The target is a Flavobacteriales protein containing a bacteriophage lambda replication protein O N-terminal domain.

Target sequence: MYILRSTQLPNEIIDIHLPYLNQAQLKVLLVVIRQVLGWIDPKTKKRKRKDWISISFFHRKTGLTHKSISLAISELIRREIIVAMDYNERLLKTPEDRRGKKRIYYSYAPYFYSLKQKTCVDMLVDLFTYSPNTKRTHTKNNDVRKKVNTTNPPRPISDMERYRQIIQSQSNNSSSS

Starting minibinder: QYDIENLEFGSEDYHDFLQDYGHVSYGYDDDDDEYAYAVMEEDQADLLEDRFKRRFPNARRYRDDYGRYIYIFYDN

In silico complex, binder last:
């Protein structure tokens, strides 16, 4: 492929949905695709399942008003083209479900549901199913306690090695959570 | 637009600010303290570091396996 710095667009968006998307819906959908399918999560080494996207971010990327964005999101959810959820992947299907939420996550619906099917398709399922715990980011108590940094590694290790150690420790914790 | 010096970690404004520079995610360390990590192209990472080093003095910069820069931001 000769196109650098690109995001793959699912063919059904063009082949099926495009005639029935207005300008606002298309712009909002493209932002969701960019944020979810356009990145490899450096922690998991896989495409993200969902991404936290604020209305302000949609506004900056699309140029649409907040009202137009909200209406586009609602229609895309109604048509099951995108899904909205909280961090624990509880779906937020109606505007009332979304109102007042601090962090609303979005995904492209066919992609997200393919991940939940837990199929034997190894390209995606193996990458996501052996550490499935979305609750681990909640087990905490990032409150008060503590920072007991008793074993800080020496300065000589590379920055990438320090990052890998952080990532590995999170994986170990999630296996216990 | 943002009061950069007083952005609360993990707030919507904090998230929106970092999203101008990269793709932002959140995780928890061994002590269950939240951290943010962002993937950025080199020019965006340089711009963030150059202009906002005082706000993010403890941010750490790593190169991932895909040749992009990863910033890790701590609540402190």
């Amino acid at each position: 492929m000769y196109i650098l710095r690109s995001t793959q667009l699912p063919n059904e968006i063009i082949d099926i949905h495009l005639p029935y998307l207005n300008q606002a819906q298309l712009k909002v959908l493209l932002v969701v695709i960019r944020q979810v399918l356009g990145w490899i999560d450096p922690k998991t080494k896989k495409r993200k399942r969902k991404d936290w996207i604020s209305i302000s971010f949609f506004h900056r990327k699309t140029g649409l008003t907040h009202k137009s964005i909200s209406l586009a999101i609602s229609e895309l959810i109604r048509r099951e083209i995108i899904v909205a959820m909280d961090y624990n992947e509880r779906l937020l299907k109606t505007p009332e479900d979304r109102r007042g939420k601090k962090r609303i996550y979005y995904s492209y619906a066919p992609y997200f549901y393919s991940l939940k099917q837990k199929t034997c398709v190894d390209m995606l399922v193996d990458l996501f199913t052996y550490s499935p715990n979305t609750k681990r980011t909640h087990t905490k108590n990032n409150d008060v306690r503590k920072k007991v940094n008793t074993t800080n590694p020496p300065r000589p290790i590379s920055d990438m090695e320090r990052y890998r150690q952080i990532i590995q420790s999170q994986s170990n914790n999630s296996s216990s959570s | 637009q943002y009061d950069i010096e007083n952005l609360e970690f993990g707030s919507e404004d904090y998230h929106d600010f970092l999203q101008d520079y990269g793709h932002v995610s959140y995780g928890y360390d061994d002590d269950d303290d939240e951290y943010a990590y962002a993937v950025m192209e080199e020019d965006q990472a340089d711009l963030l570091e150059d202009r906002f080093k005082r706000r993010f003095p403890n941010a750490r910069r790593y190169r991932d396996d895909y040749g992009r820069y990863i910033y890790i931001f701590y609540d402190n």

Every structure and outcome described here comes from prediction, and none from experiment.

Round 1 mutates the binder by Q19H/H23Q/D64Y, which modeling suggests greatly loosens binding relative to the starting design, the initial reference. In that design, Q19 in the first helix rests against target F57, H23 in the first strand hydrogen-bonds to target W39 and K48, and D64 has no stable partner. The mutant cannot be placed reliably, so no single mutation can be blamed.

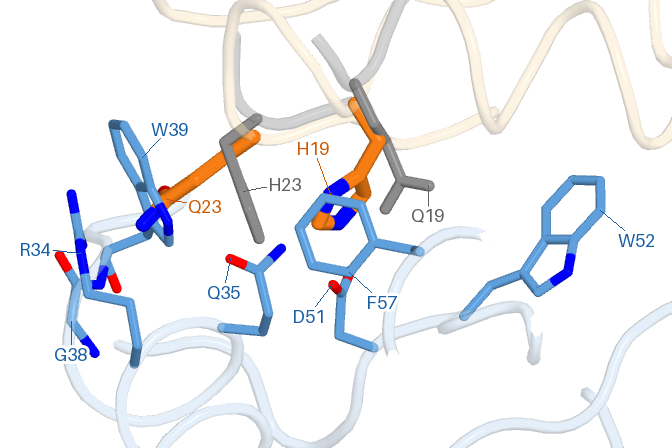
H23Q and Q19H near target Q35, W39, D51 and F57, with old side chains gray, new ones orange and target residues blue. In every panel, a dashed line is a polar contact in that particular model; the discussion ignores those that don't recur across predictions.

Round 2 tests Y2F; predicted binding is about the same. This loop tyrosine only grazes target R60, and phenylalanine makes no lasting contact, so the hydroxyl appears dispensable. The reference stays.

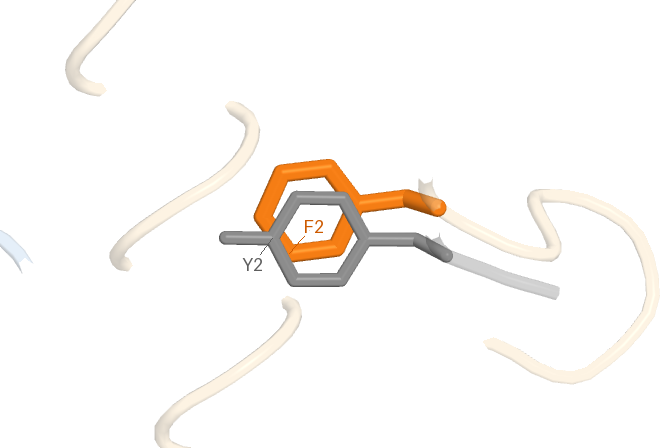
Y2F, with no target residue close enough to draw.

In round 3, Q19V/S25A/D32T probably impairs recognition severely, according to the model. Besides shortening the side chain that meets target F57, it removes the hydroxyl bonded to target K48 and the charge paired with target K140. Any of these could matter, but no dependable complex emerges.

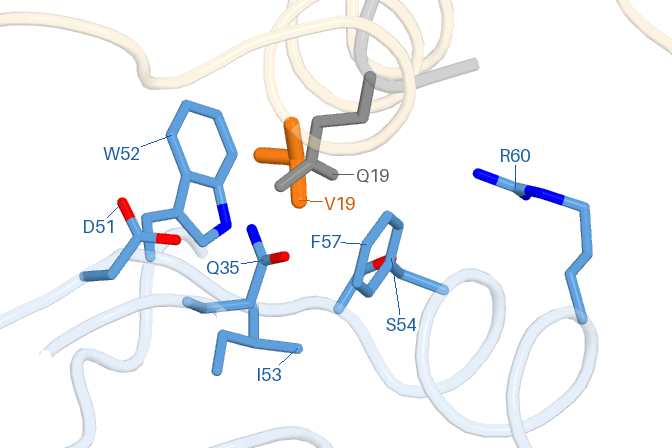
Q19V near target Q35, D51, I53 and F57.

Round 4 brings H15R/Y37F/Y62F, and modeled binding is far looser. In the reference, H15 lies against target W52 and bonds to its backbone, Y37 bonds to target D41, and Y62 contacts target D159, M160 and Y163. Phenylalanine cannot reproduce the bond to D41, a plausible cost, although the mutant's placement is too uncertain to tell.

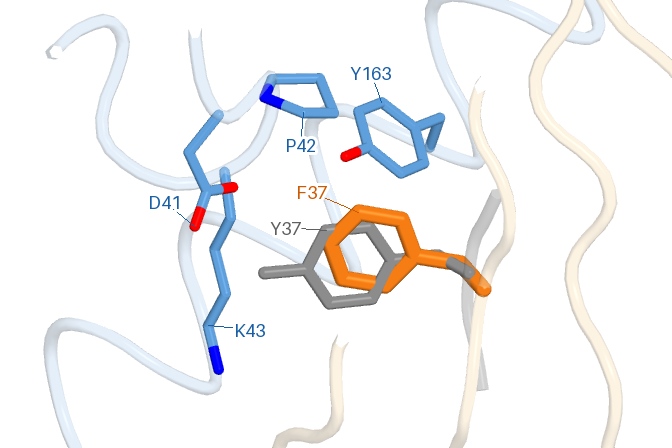
Y37F beside target D41, P42, K43 and Y163.

Round 5 tests Q19H/H23Q/R60E; predicted binding is enhanced, and this becomes the reference. As the binder shifts, H19 keeps target F57, adds contact with I53 and hydrogen-bonds to D51, a pairing that suits a flat, polar ring. Q23 retains contact with target W39 and a bond to K48. Binder position 60, previously unengaged in the third strand, now forms a salt bridge with target R164. The first two mutations also appeared in round 1, so their effect seems to depend on the accompanying change.

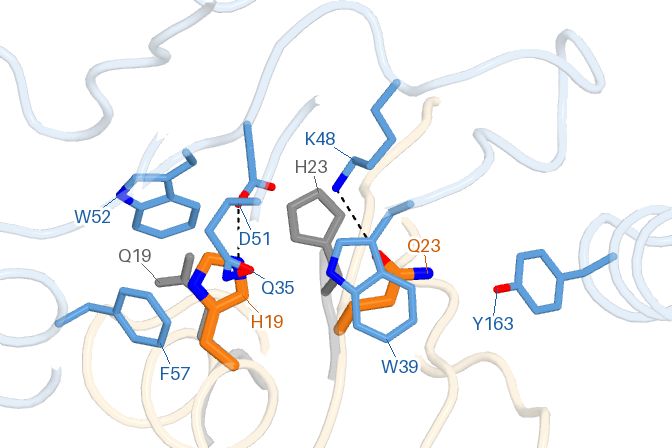
H23Q and Q19H among target Q35, W39, K48, D51 and F57.

In round 6, the model expects E12D/Y35K/D43R to impair recognition sharply. In the reference, E12 touches target S54, Y35 bonds to target K43, and binder D43 brushes target R5. Two mutations therefore put positive charge near basic target residues. Repulsion is possible, but no credible arrangement is found to confirm it.

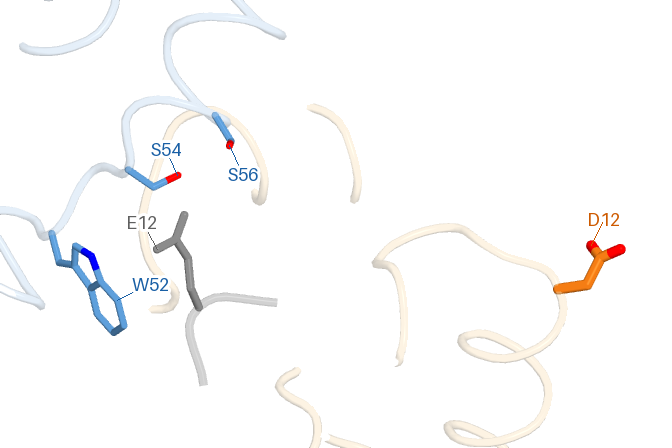
E12D near target W52, S54 and S56.

Round 7 makes D30E alone, and the modeled complex suggests much looser binding. The loop aspartate only skims target R155, and glutamate finds no steady partner. The binder shifts, losing contact between its Y66 and target L4 while H19 gains a bond to target Q35. These changes do not explain so large a decline.

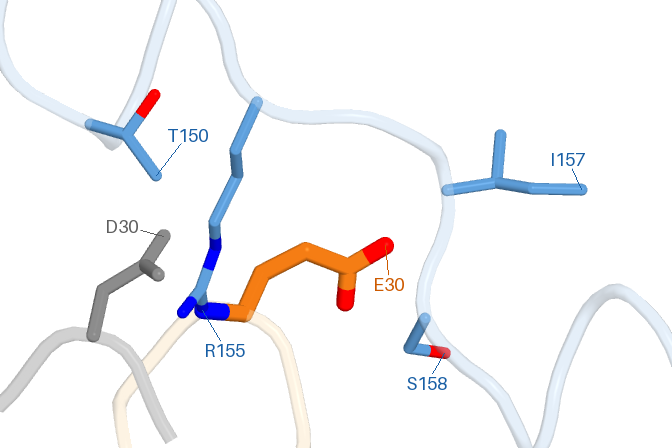
D30E near target T150, R155, I157 and S158.

Round 8 tests D65P; predicted binding is greatly diminished, with no reliable complex. D65, in the third strand, hydrogen-bonds to target S171 through its backbone. Proline lacks an amide hydrogen and fits poorly in strands, so it may disrupt that bond or the binder's own sheet.

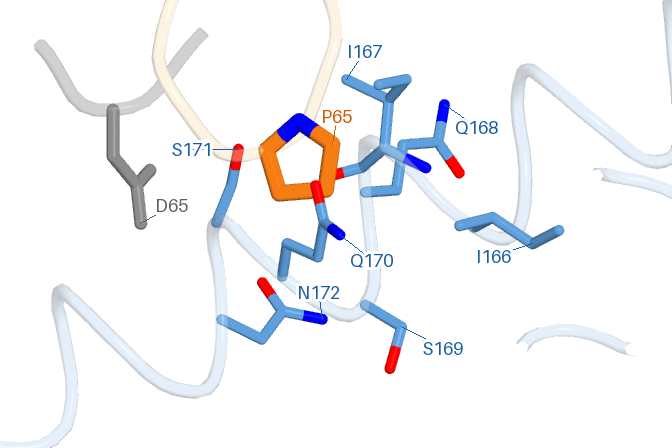
D65P near target I167, Q170, S171 and N172.

In round 9, D16L/H19N/D64E probably impairs recognition badly, by the model's estimate. Leucine cannot make the hydrogen bond from D16 to target S54, and asparagine offers less surface than H19 to target I53 and F57. D64 had only a marginal contact with target S171. The new arrangement is unresolved, so these costs remain conjecture.

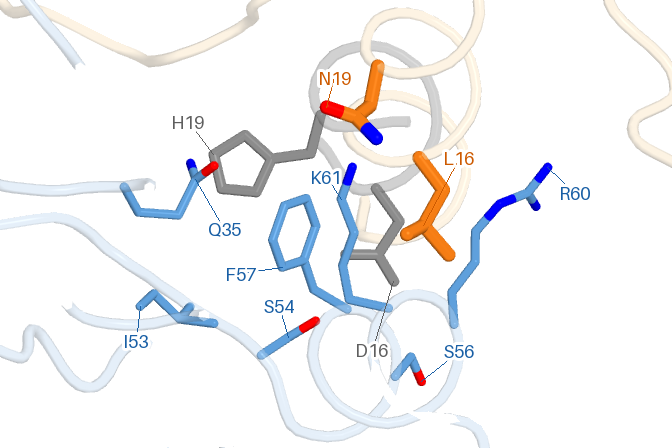
D16L and H19N near target Q35, I53, S54, F57 and R60.

Round 10 combines Y14F/Y21R/D30E, which modeling suggests tightens binding, and all three are carried forward. None of the new side chains holds onto the target. Elsewhere, H19 bonds to and rests on target Q35, and the backbone of binder Y26 bonds to target Y87. Since D30E alone fared poorly on the same reference, one or both mutations in the first helix make the difference, perhaps by adjusting how the binder presents its surface.

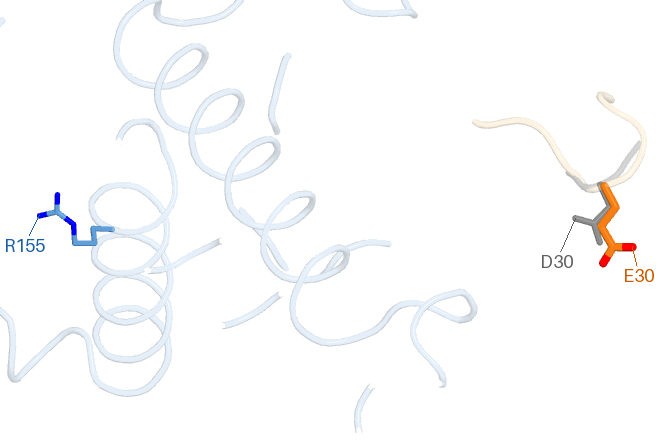
D30E beside target R155.

Round 11 tests H19N/S25D/Y28W; predicted binding is strongly diminished. N19 keeps target D51 and F57 but loses Q35 and I53. In the first strand, D25 gives up serine's bond to target K48 and sits near target D41, where like charges should repel. W28 keeps target Y87 and adds R145, but the binder shifts and its E41 loses a salt bridge with target R5.

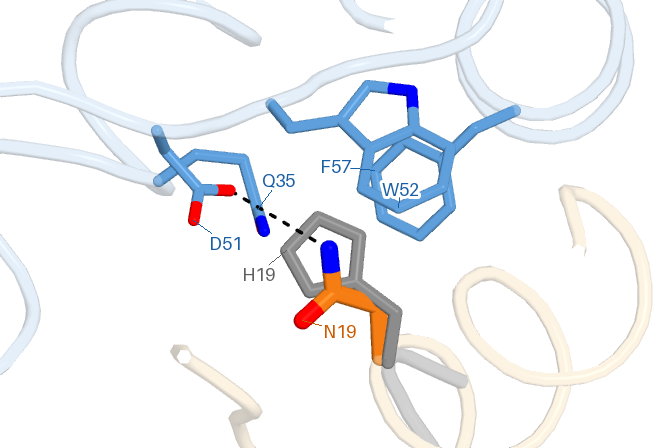
H19N near target Q35, D51, W52 and F57.

In round 12, the model indicates that D64Y probably enhances recognition, and it joins the reference. An unengaged aspartate in the third strand becomes an aromatic ring lying against target P42. Such ring-on-proline packing is often favorable, and here it seems to outweigh losses in the shifted complex, including the bond from Q23 to target K48. All the mutations of round 1 are now present, with a very different result on this background.

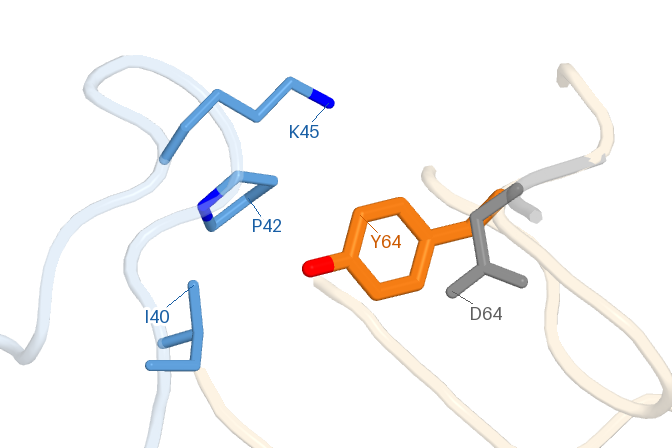
D64Y near target I40, P42 and K45.

Round 13 makes I72V, and modeled binding is essentially unchanged. In the fourth strand, isoleucine meets target Y163, whereas the smaller valine meets M160. One nonpolar contact apparently substitutes for another, and the reference keeps I72.

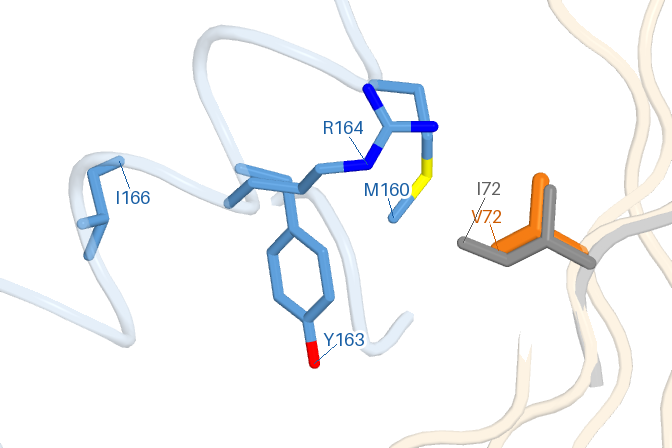
I72V beside target M160, Y163, R164 and I166.

Round 14 tests H19I; predicted binding falls steeply. Isoleucine still touches target F57 but loses I53 and cannot hydrogen-bond to Q35 or D51. The binder also shifts, breaking the bond from its Y35 to target K43. This single mutation suggests that position 19 needs polar atoms as well as packing surface.

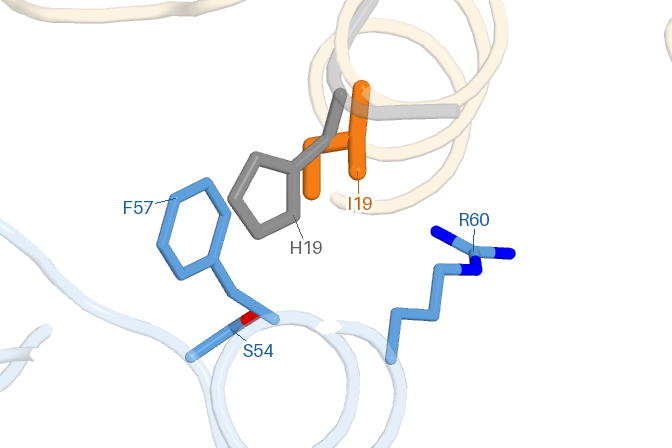
H19I near target S54, F57 and R60.

In round 15, the model expects S25P/Y64F/I70Q to impair recognition heavily. Proline removes the hydroxyl bonded to target K48 and may distort the first strand. Glutamine puts a polar group where I70 meets target P42 and Y163, while F64 keeps a ring at the position facing P42. With no trustworthy complex, their effects cannot be separated.

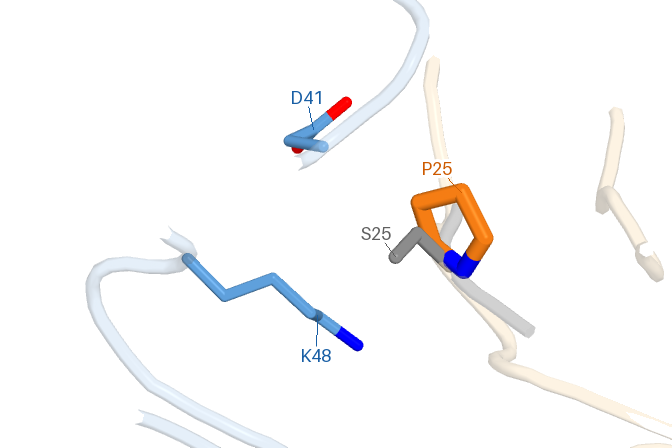
S25P beside target D41 and K48.

Round 16 brings E30Y/K53L/I72L, and the modeled complex suggests far looser binding. Y30 gains contact with target P156, binder position 53 stays unengaged, and L72 trades target Y163 for M160. Binder Y26 loses its backbone bond to target Y87. Valine made the same trade at 72 harmlessly, so that trade alone is an unlikely explanation.

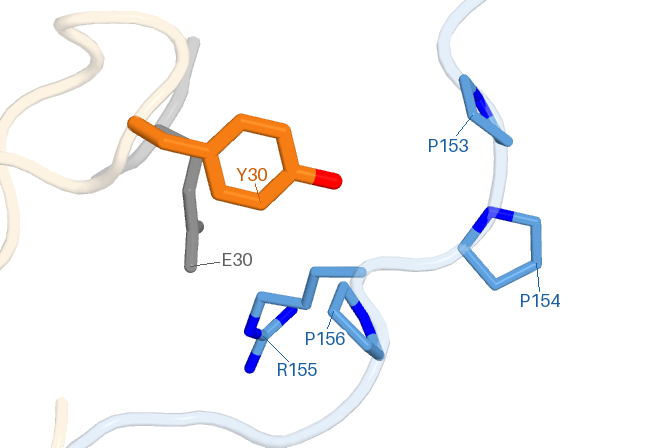
E30Y near target P153, P154, R155 and P156.

Round 17 tests E12D/H15R/I72L; predicted binding is much diminished. The shorter D12 loses target S54, and R15 still touches target W52 but no longer bonds to its backbone. L72 leaves target Y163 for P42 and K43. The binder sits differently altogether, possibly because its first helix is less well anchored.

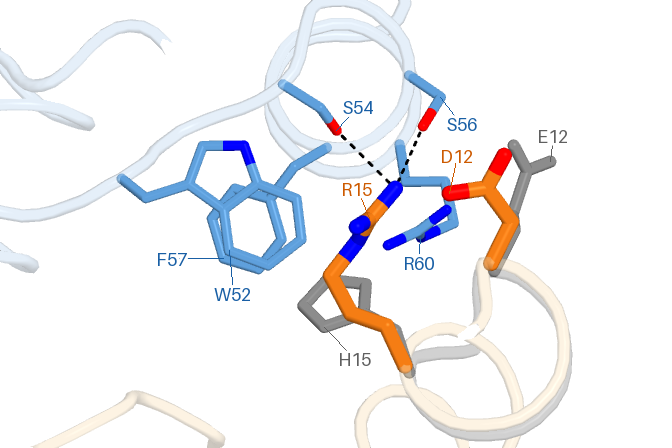
H15R and E12D near target W52, S54, S56 and F57.

The best design is the round 12 reference, carrying Y14F/Q19H/Y21R/H23Q/D30E/R60E/D64Y. It is predicted to bind far better than the start, with a confidently modeled interface.

Final minibinder: QYDIENLEFGSEDFHDFLHDRGQVSYGYDEDDDEYAYAVMEEDQADLLEDRFKRRFPNAERYRYDYGRYIYIFYDN

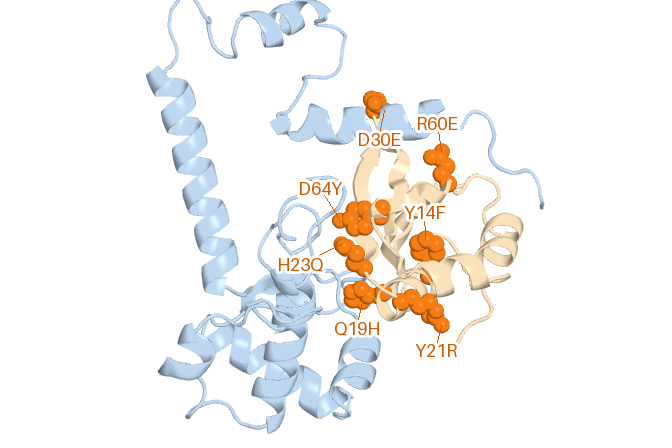
The final complex, target pale blue and binder pale orange, with side chains that differ from the start as orange spheres.

The predictions favor a binder that combines polar anchoring with ring packing. The clearest preferences are histidine at 19, bonding to target Q35 and D51 while covering I53 and F57, and tyrosine at 64 against target P42. Binder Y37, V39 and I70 also surround that proline, while position 72 accepts isoleucine or valine.

Other contacts persist in the best design, though none is tested alone. Binder H15 and Y26 rest on target W52, Q23 lies on target W39, and S25 and Y37 hydrogen-bond to target K48 and D41. Acidic side chains answer the target's arginines: binder D16 and D20 pair with R60, E34 with R103, and E41 with R5.

The predictions disfavor isoleucine at 19 and proline at 65. Less certainly, they argue against asparagine at 19, an acid at 25 beside target D41, and added positive charge near target K43 or R5. Positions with little direct contact, such as 30, can still matter greatly, so each mutation is best judged on the background that will carry it.